Scientist: The surface this minibinder covers is mostly helical, with hydrophobic side chains among charged ones and a few loops. It belongs to a putative transcriptional regulator from Methanolobus.

The target sequence is: MSYENVKILNALENETRLKMFKHINKEDMHISKVARILEISIPVASKHASILEDANLIERKIFGKTHVLSSKNKKLFKFAEESKEVITKDYQKIFNTVESLRRIASND

The 77-residue starting binder is: NISLAEAAKPLLPIVEMFQSAVKDDDDVNDAIKSFLDEAAESLKEIIKKSDKQEIDEKEVKRFLKSLAKIFSRLLNN

How do we judge substitutions?

Colleague: Each variant is compared with the parent, the best design so far. Every structure and binding outcome here comes from computational prediction, not measurement.

Scientist: Binder Asn77, at the chain's end, only grazes target Lys22 and Lys84. What does N77Q do?

Colleague: It is predicted to diminish binding. No reliable pose emerges, so the cost of the longer amide is unexplained.

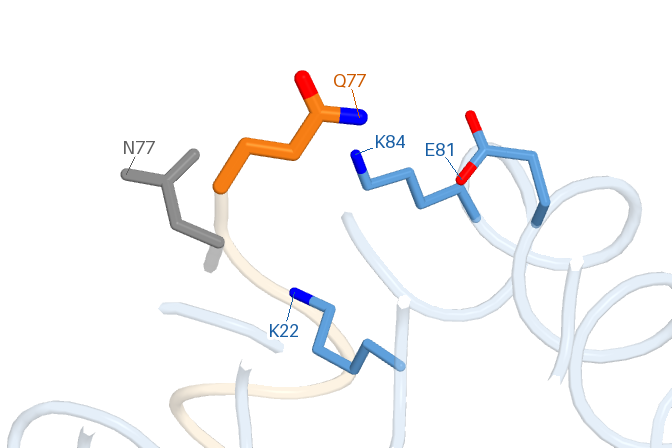
N77Q near target Lys22, Glu81 and Lys84, with the old side chain gray, the new one orange and target residues blue. Only one of the repeated predictions is pictured each time, with dashes for its possible hydrogen bonds; the description keeps to bonds found in a majority of the models.

Scientist: Ile14, in the binder's first helix, rests against target Ile94. What about I14Q?

Colleague: That is predicted to destabilize the complex severely, leaving the binder's placement uncertain. This parent may depend on that hydrophobic contact, which a polar amide replaces poorly.

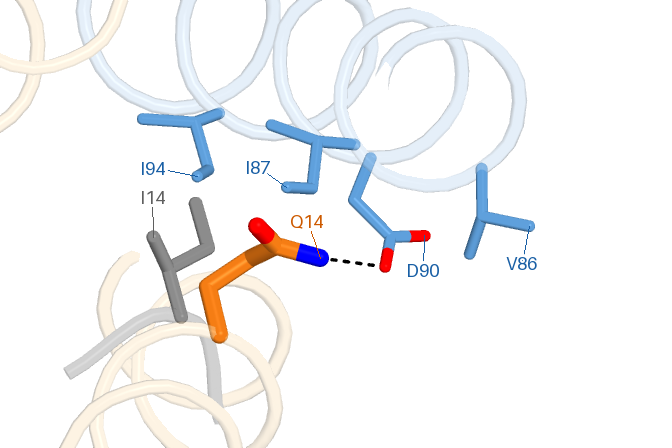
I14Q with target Val86, Ile87, Asp90 and Ile94.

Scientist: And M17V? Binder Met17 lies against target Phe79 and Ile87.

Colleague: M17V is predicted to diminish binding sharply. There is no trustworthy pose, but short, branched valine probably lacks methionine's reach, and it suits helices less well.

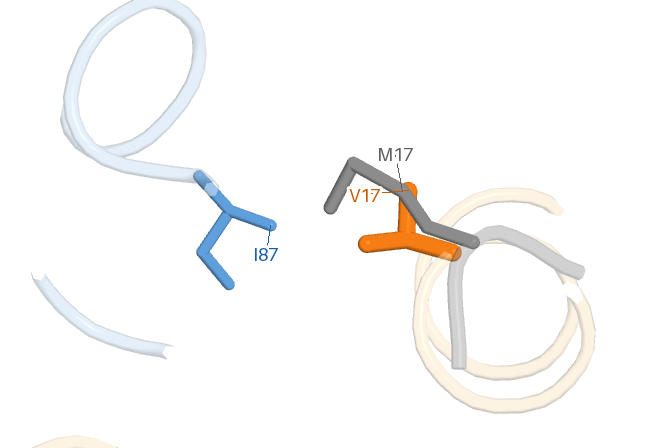
M17V near target Ile87, with the old binder laid onto the new pose.

Scientist: Binder loop residue Asn29 hydrogen-bonds to the backbone of target Asn56, and through its own backbone to target Asn73. How does N29S fare?

Colleague: It is predicted to destabilize the complex, with no dependable arrangement emerging. Serine may be too short for the Asn56 bond, which this parent seems to need.

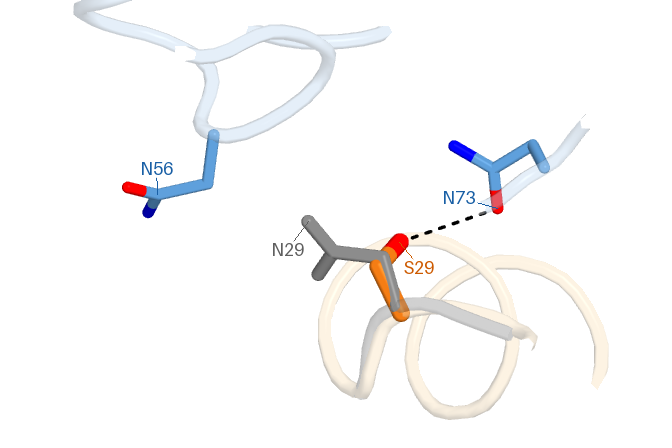
N29S beside target Asn56 and Asn73.

Scientist: What about N29D, facing those same partners?

Colleague: The prediction is greatly diminished binding, again without a clear pose. Aspartate's side chain cannot donate a hydrogen bond, and its charge may repel a backbone carbonyl, which could make it costlier than serine.

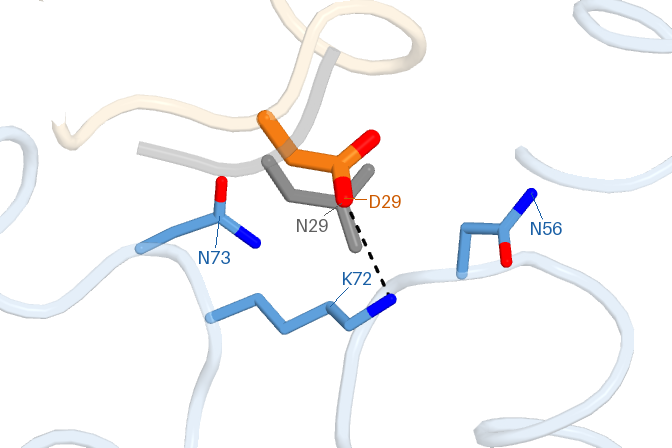
N29D with target Asn56, Lys72 and Asn73.

Scientist: In the binder's third helix, Ser66 touches target Leu9 and hydrogen-bonds to Glu13, while Ser72 brushes target Val98. What does S66K+S72F do?

Colleague: The pair is predicted to boost binding, and this variant becomes the parent. Lys66 still touches Leu9 and Glu13 but hydrogen-bonds to target Asn10, while Phe72 meets target Val98 and Arg102. Larger side chains plausibly fill space the serines leave open, though neither substitution can be credited alone.

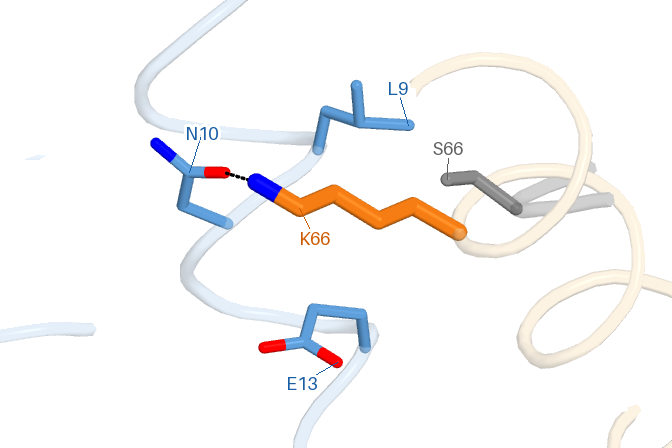
S66K with target Leu9, Asn10 and Glu13.

Scientist: In this parent, binder Ile14 has no steady target contact. What does I14Q do here?

Colleague: It is predicted to leave binding about the same, so isoleucine stays. Gln14 touches target Ile94 and hydrogen-bonds to Asp90. Perhaps the altered third helix makes the interface less dependent on this position.

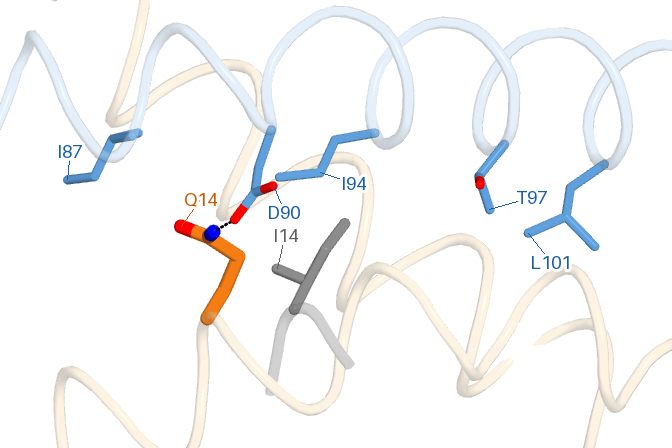
I14Q among target Ile87, Asp90, Ile94, Thr97 and Leu101.

Scientist: Binder Arg73 hydrogen-bonds to the backbone of target Glu13 and leans on Glu15 and Leu18. What happens with R73L?

Colleague: It is predicted to stabilize the complex and is carried forward. Leu73 keeps the Glu15 and Leu18 contacts, while binder Lys69 takes over the backbone bond. The site seems to suit a compact hydrophobic side chain, despite the nearby acids.

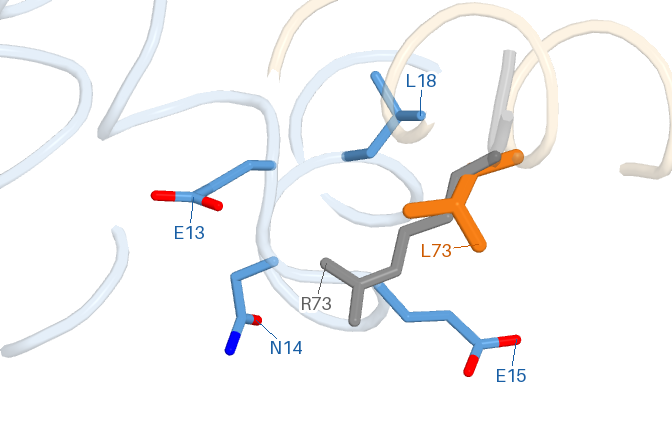
R73L with target Glu13, Asn14, Glu15 and Leu18.

Scientist: Ser34, in the binder's second helix, scarcely reaches target Asn5. And S34L?

Colleague: It is predicted to diminish binding. Leucine also only skims Asn5, so it may add exposed hydrophobic surface with little to bury it against.

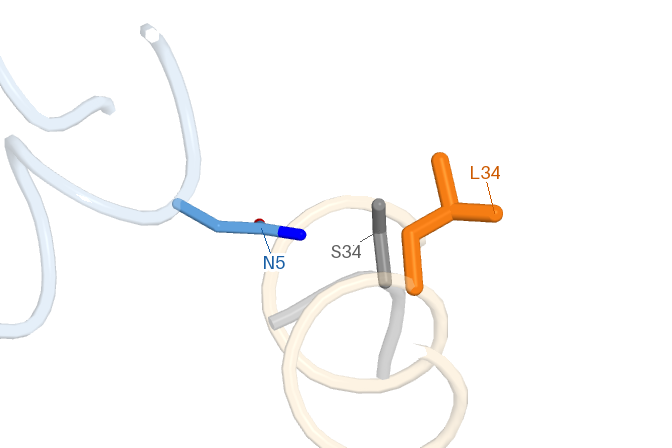
S34L beside target Asn5.

Scientist: Binder Phe18 sits against target Leu76, Phe79 and Ala80, and binder Lys69 bonds to the target's Glu13 backbone. What about F18E+K69E?

Colleague: Together they are predicted to destabilize the complex. Glu18 hydrogen-bonds to the target backbone from Phe77 to Ala80, and Glu69 forms a salt bridge with target Arg102. These may not repay the lost aromatic packing and Glu13 bond, but the two effects cannot be separated.

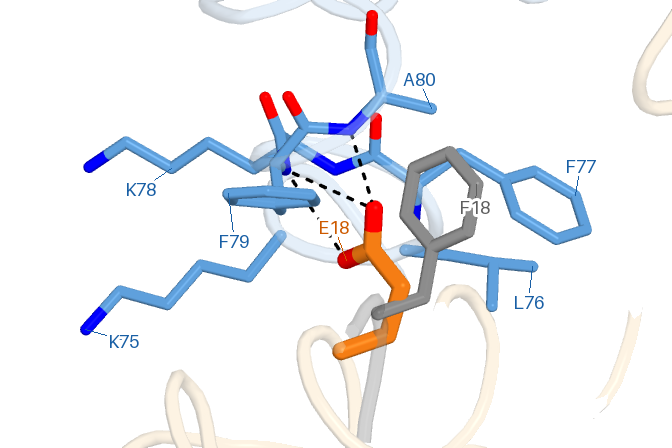
F18E with the target stretch from Lys75 to Ala80.

Scientist: Binder Phe35 covers target Asn5, Ile8 and Leu9. How does F35S compare?

Colleague: It is predicted to diminish binding drastically, and no convincing pose remains. Small, polar serine presumably leaves that largely hydrophobic patch uncovered.

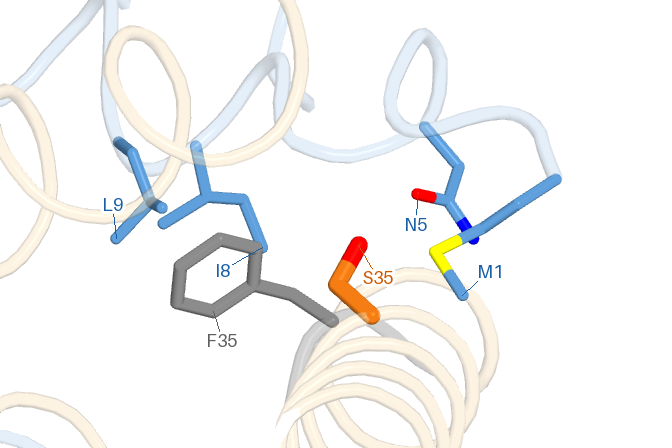
F35S near target Met1, Asn5, Ile8 and Leu9.

Scientist: Binder loop residue Asp25 touches target Lys75 and forms a salt bridge with it. What does D25E do?

Colleague: It is predicted to boost binding greatly, giving a new parent. Glu25 still touches Lys75 but loses the salt bridge. Meanwhile, binder Asp27 gains backbone-to-backbone hydrogen bonds with target Lys74 and Lys75, and binder Val28 settles against Lys75. The extra methylene may let the loop lie more snugly along the target.

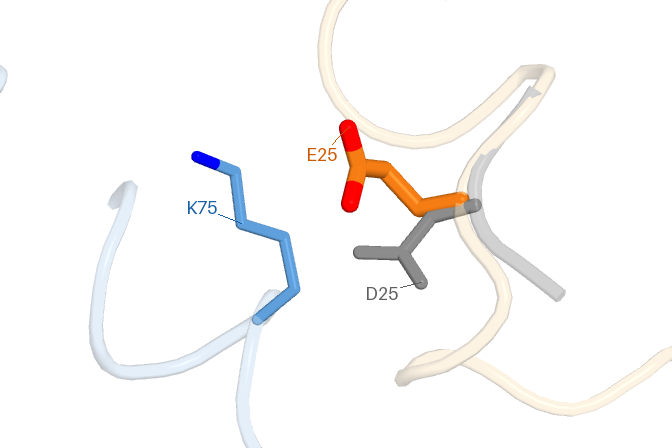
D25E beside target Lys75.

Scientist: Binder Lys65 lies against target Leu101. What follows from K65A?

Colleague: It is predicted to destabilize the complex markedly. Alanine hardly reaches target Leu101 or Ala105, and the binder loop loses some bonds to target Asn73 and Lys75. Lysine's long hydrocarbon stem probably serves as a packing surface.

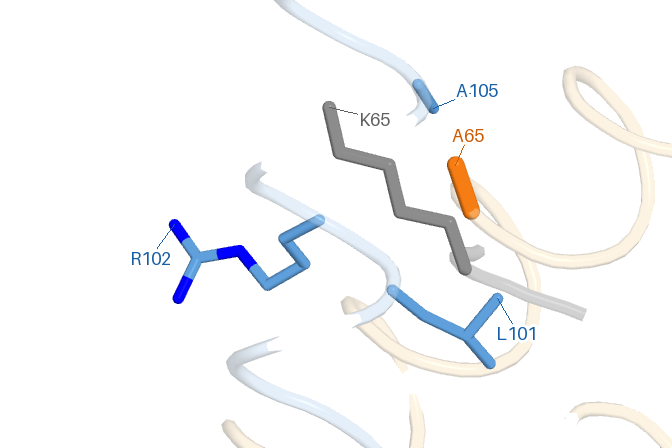
K65A with target Leu101, Arg102 and Ala105.

Scientist: And L74M? Binder Leu74 nestles among target Leu18, Leu76 and Phe77.

Colleague: That substitution is predicted to diminish binding steeply. Methionine keeps Leu18 and Phe77 but loses Leu76, and binder Asp27 loses its backbone bonds to the target. Leucine's branched shape may matter here, beyond its hydrophobicity.

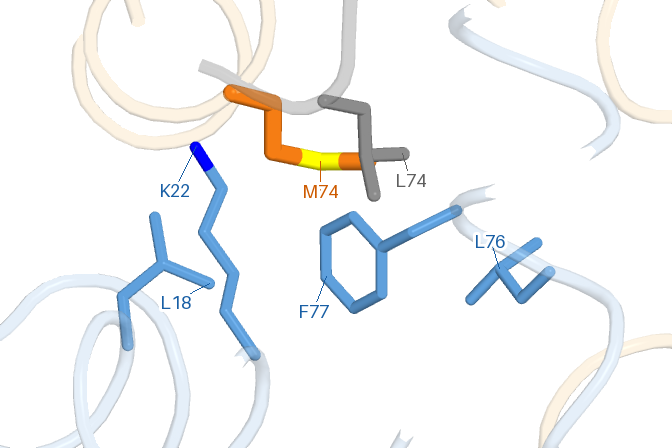
L74M among target Leu18, Lys22, Leu76 and Phe77.

Scientist: Binder Asn29 now bonds to target Asn73 through both side chain and backbone, as well as to the Asn56 backbone. What does N29S do in this parent?

Colleague: Predicted binding is essentially unchanged, and asparagine stays. Serine keeps the Asn73 bonds but loses the one to Asn56. The loop's added backbone pairing may make that bond dispensable.

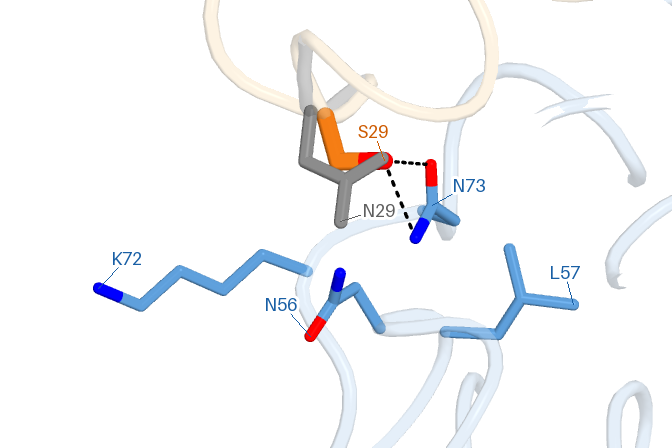
N29S with target Asn56, Leu57, Lys72 and Asn73.

Scientist: Binder Met17 still contacts target Phe79 and Ile87. What about M17H?

Colleague: It is predicted to destabilize the complex greatly. Histidine instead hydrogen-bonds to target Ser83 and touches Val86, while binder Phe18 loses Phe79. As with valine, the likely problem is losing a long, flexible hydrophobic side chain.

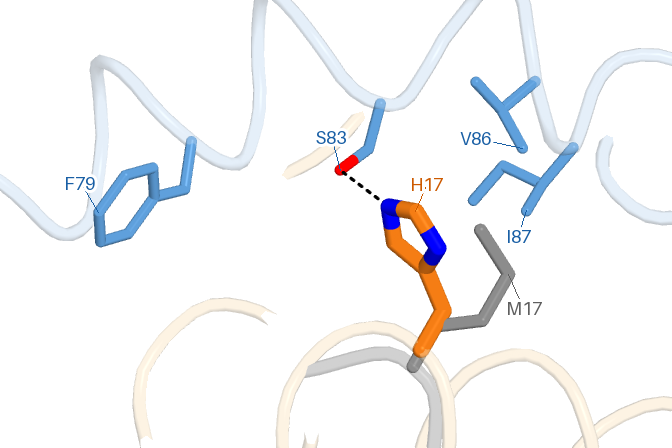
M17H with target Phe79, Ser83, Val86 and Ile87.

Scientist: Binder Asn1 makes no consistent contact with the target. How does N1H fare?

Colleague: It is predicted to diminish binding strongly. Histidine finds no steady partner either, so local contacts do not explain this. Elsewhere, binder Phe18 loses target Phe79, and binder Asp27 and Val28 lose contacts with target Lys75.

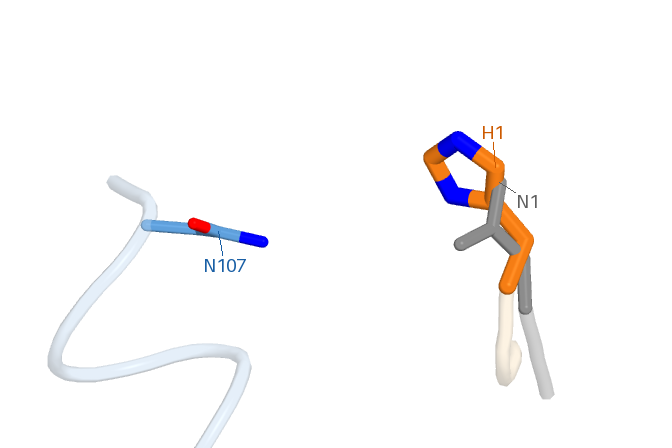
N1H with target Asn107.

Scientist: Binder Asn77 now hydrogen-bonds through its backbone to target Lys22. What does N77Q do here?

Colleague: The complex is predicted to be about as stable, so the parent stays. Gln77 only grazes target Glu15, Leu18, Lys19, Lys22 and Lys84, suggesting that the terminal bond matters little in this parent.

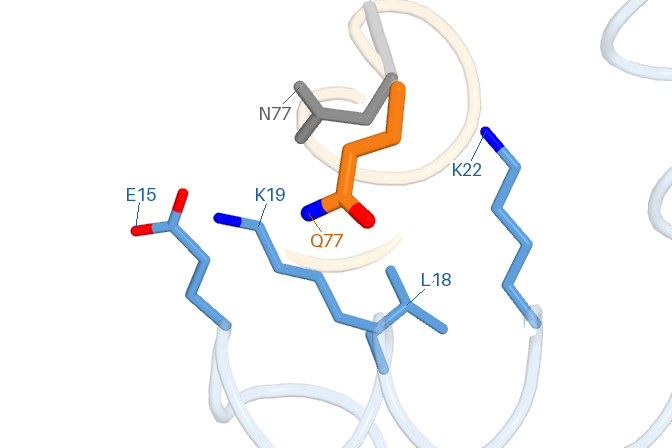
N77Q near target Glu15, Leu18, Lys19 and Lys22.

Scientist: Which design comes out best overall?

Colleague: The one carrying D25E+S66K+S72F+R73L, a combination predicted to boost binding greatly over the start.

Its sequence is: NISLAEAAKPLLPIVEMFQSAVKDEDDVNDAIKSFLDEAAESLKEIIKKSDKQEIDEKEVKRFLKKLAKIFFLLLNN

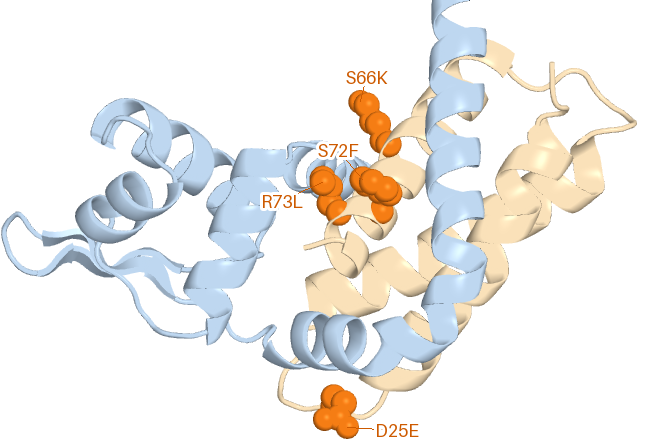
The final complex, with the target pale blue, the binder pale orange and side chains that differ from the start as orange spheres.

Scientist: So what does this target want from a binder?

Colleague: The predictions favor well-fitted hydrophobic side chains: binder Met17 against target Phe79 and Ile87, binder Phe35 over target Ile8 and Leu9, and binder Leu74 among target Leu18, Leu76 and Phe77. They also favor the binder's Leu73 and the long stem of its Lys65. Binder Lys66 with Phe72, and Phe18 with Lys69, are supported only as pairs. In the binder loop, Glu25 is preferred, along with backbone pairing to target Lys74 and Lys75.

They argue against shrinking or reshaping the binder's side chains at 17, 35, 65 and 74, and against aspartate at 29, leucine at 34 or, for unclear reasons, histidine at 1. New polar bonds do not appear to make up reliably for lost packing. Tolerance at 14, 29 and 77 depends on the parent, so a substitution is best judged in the design that will carry it.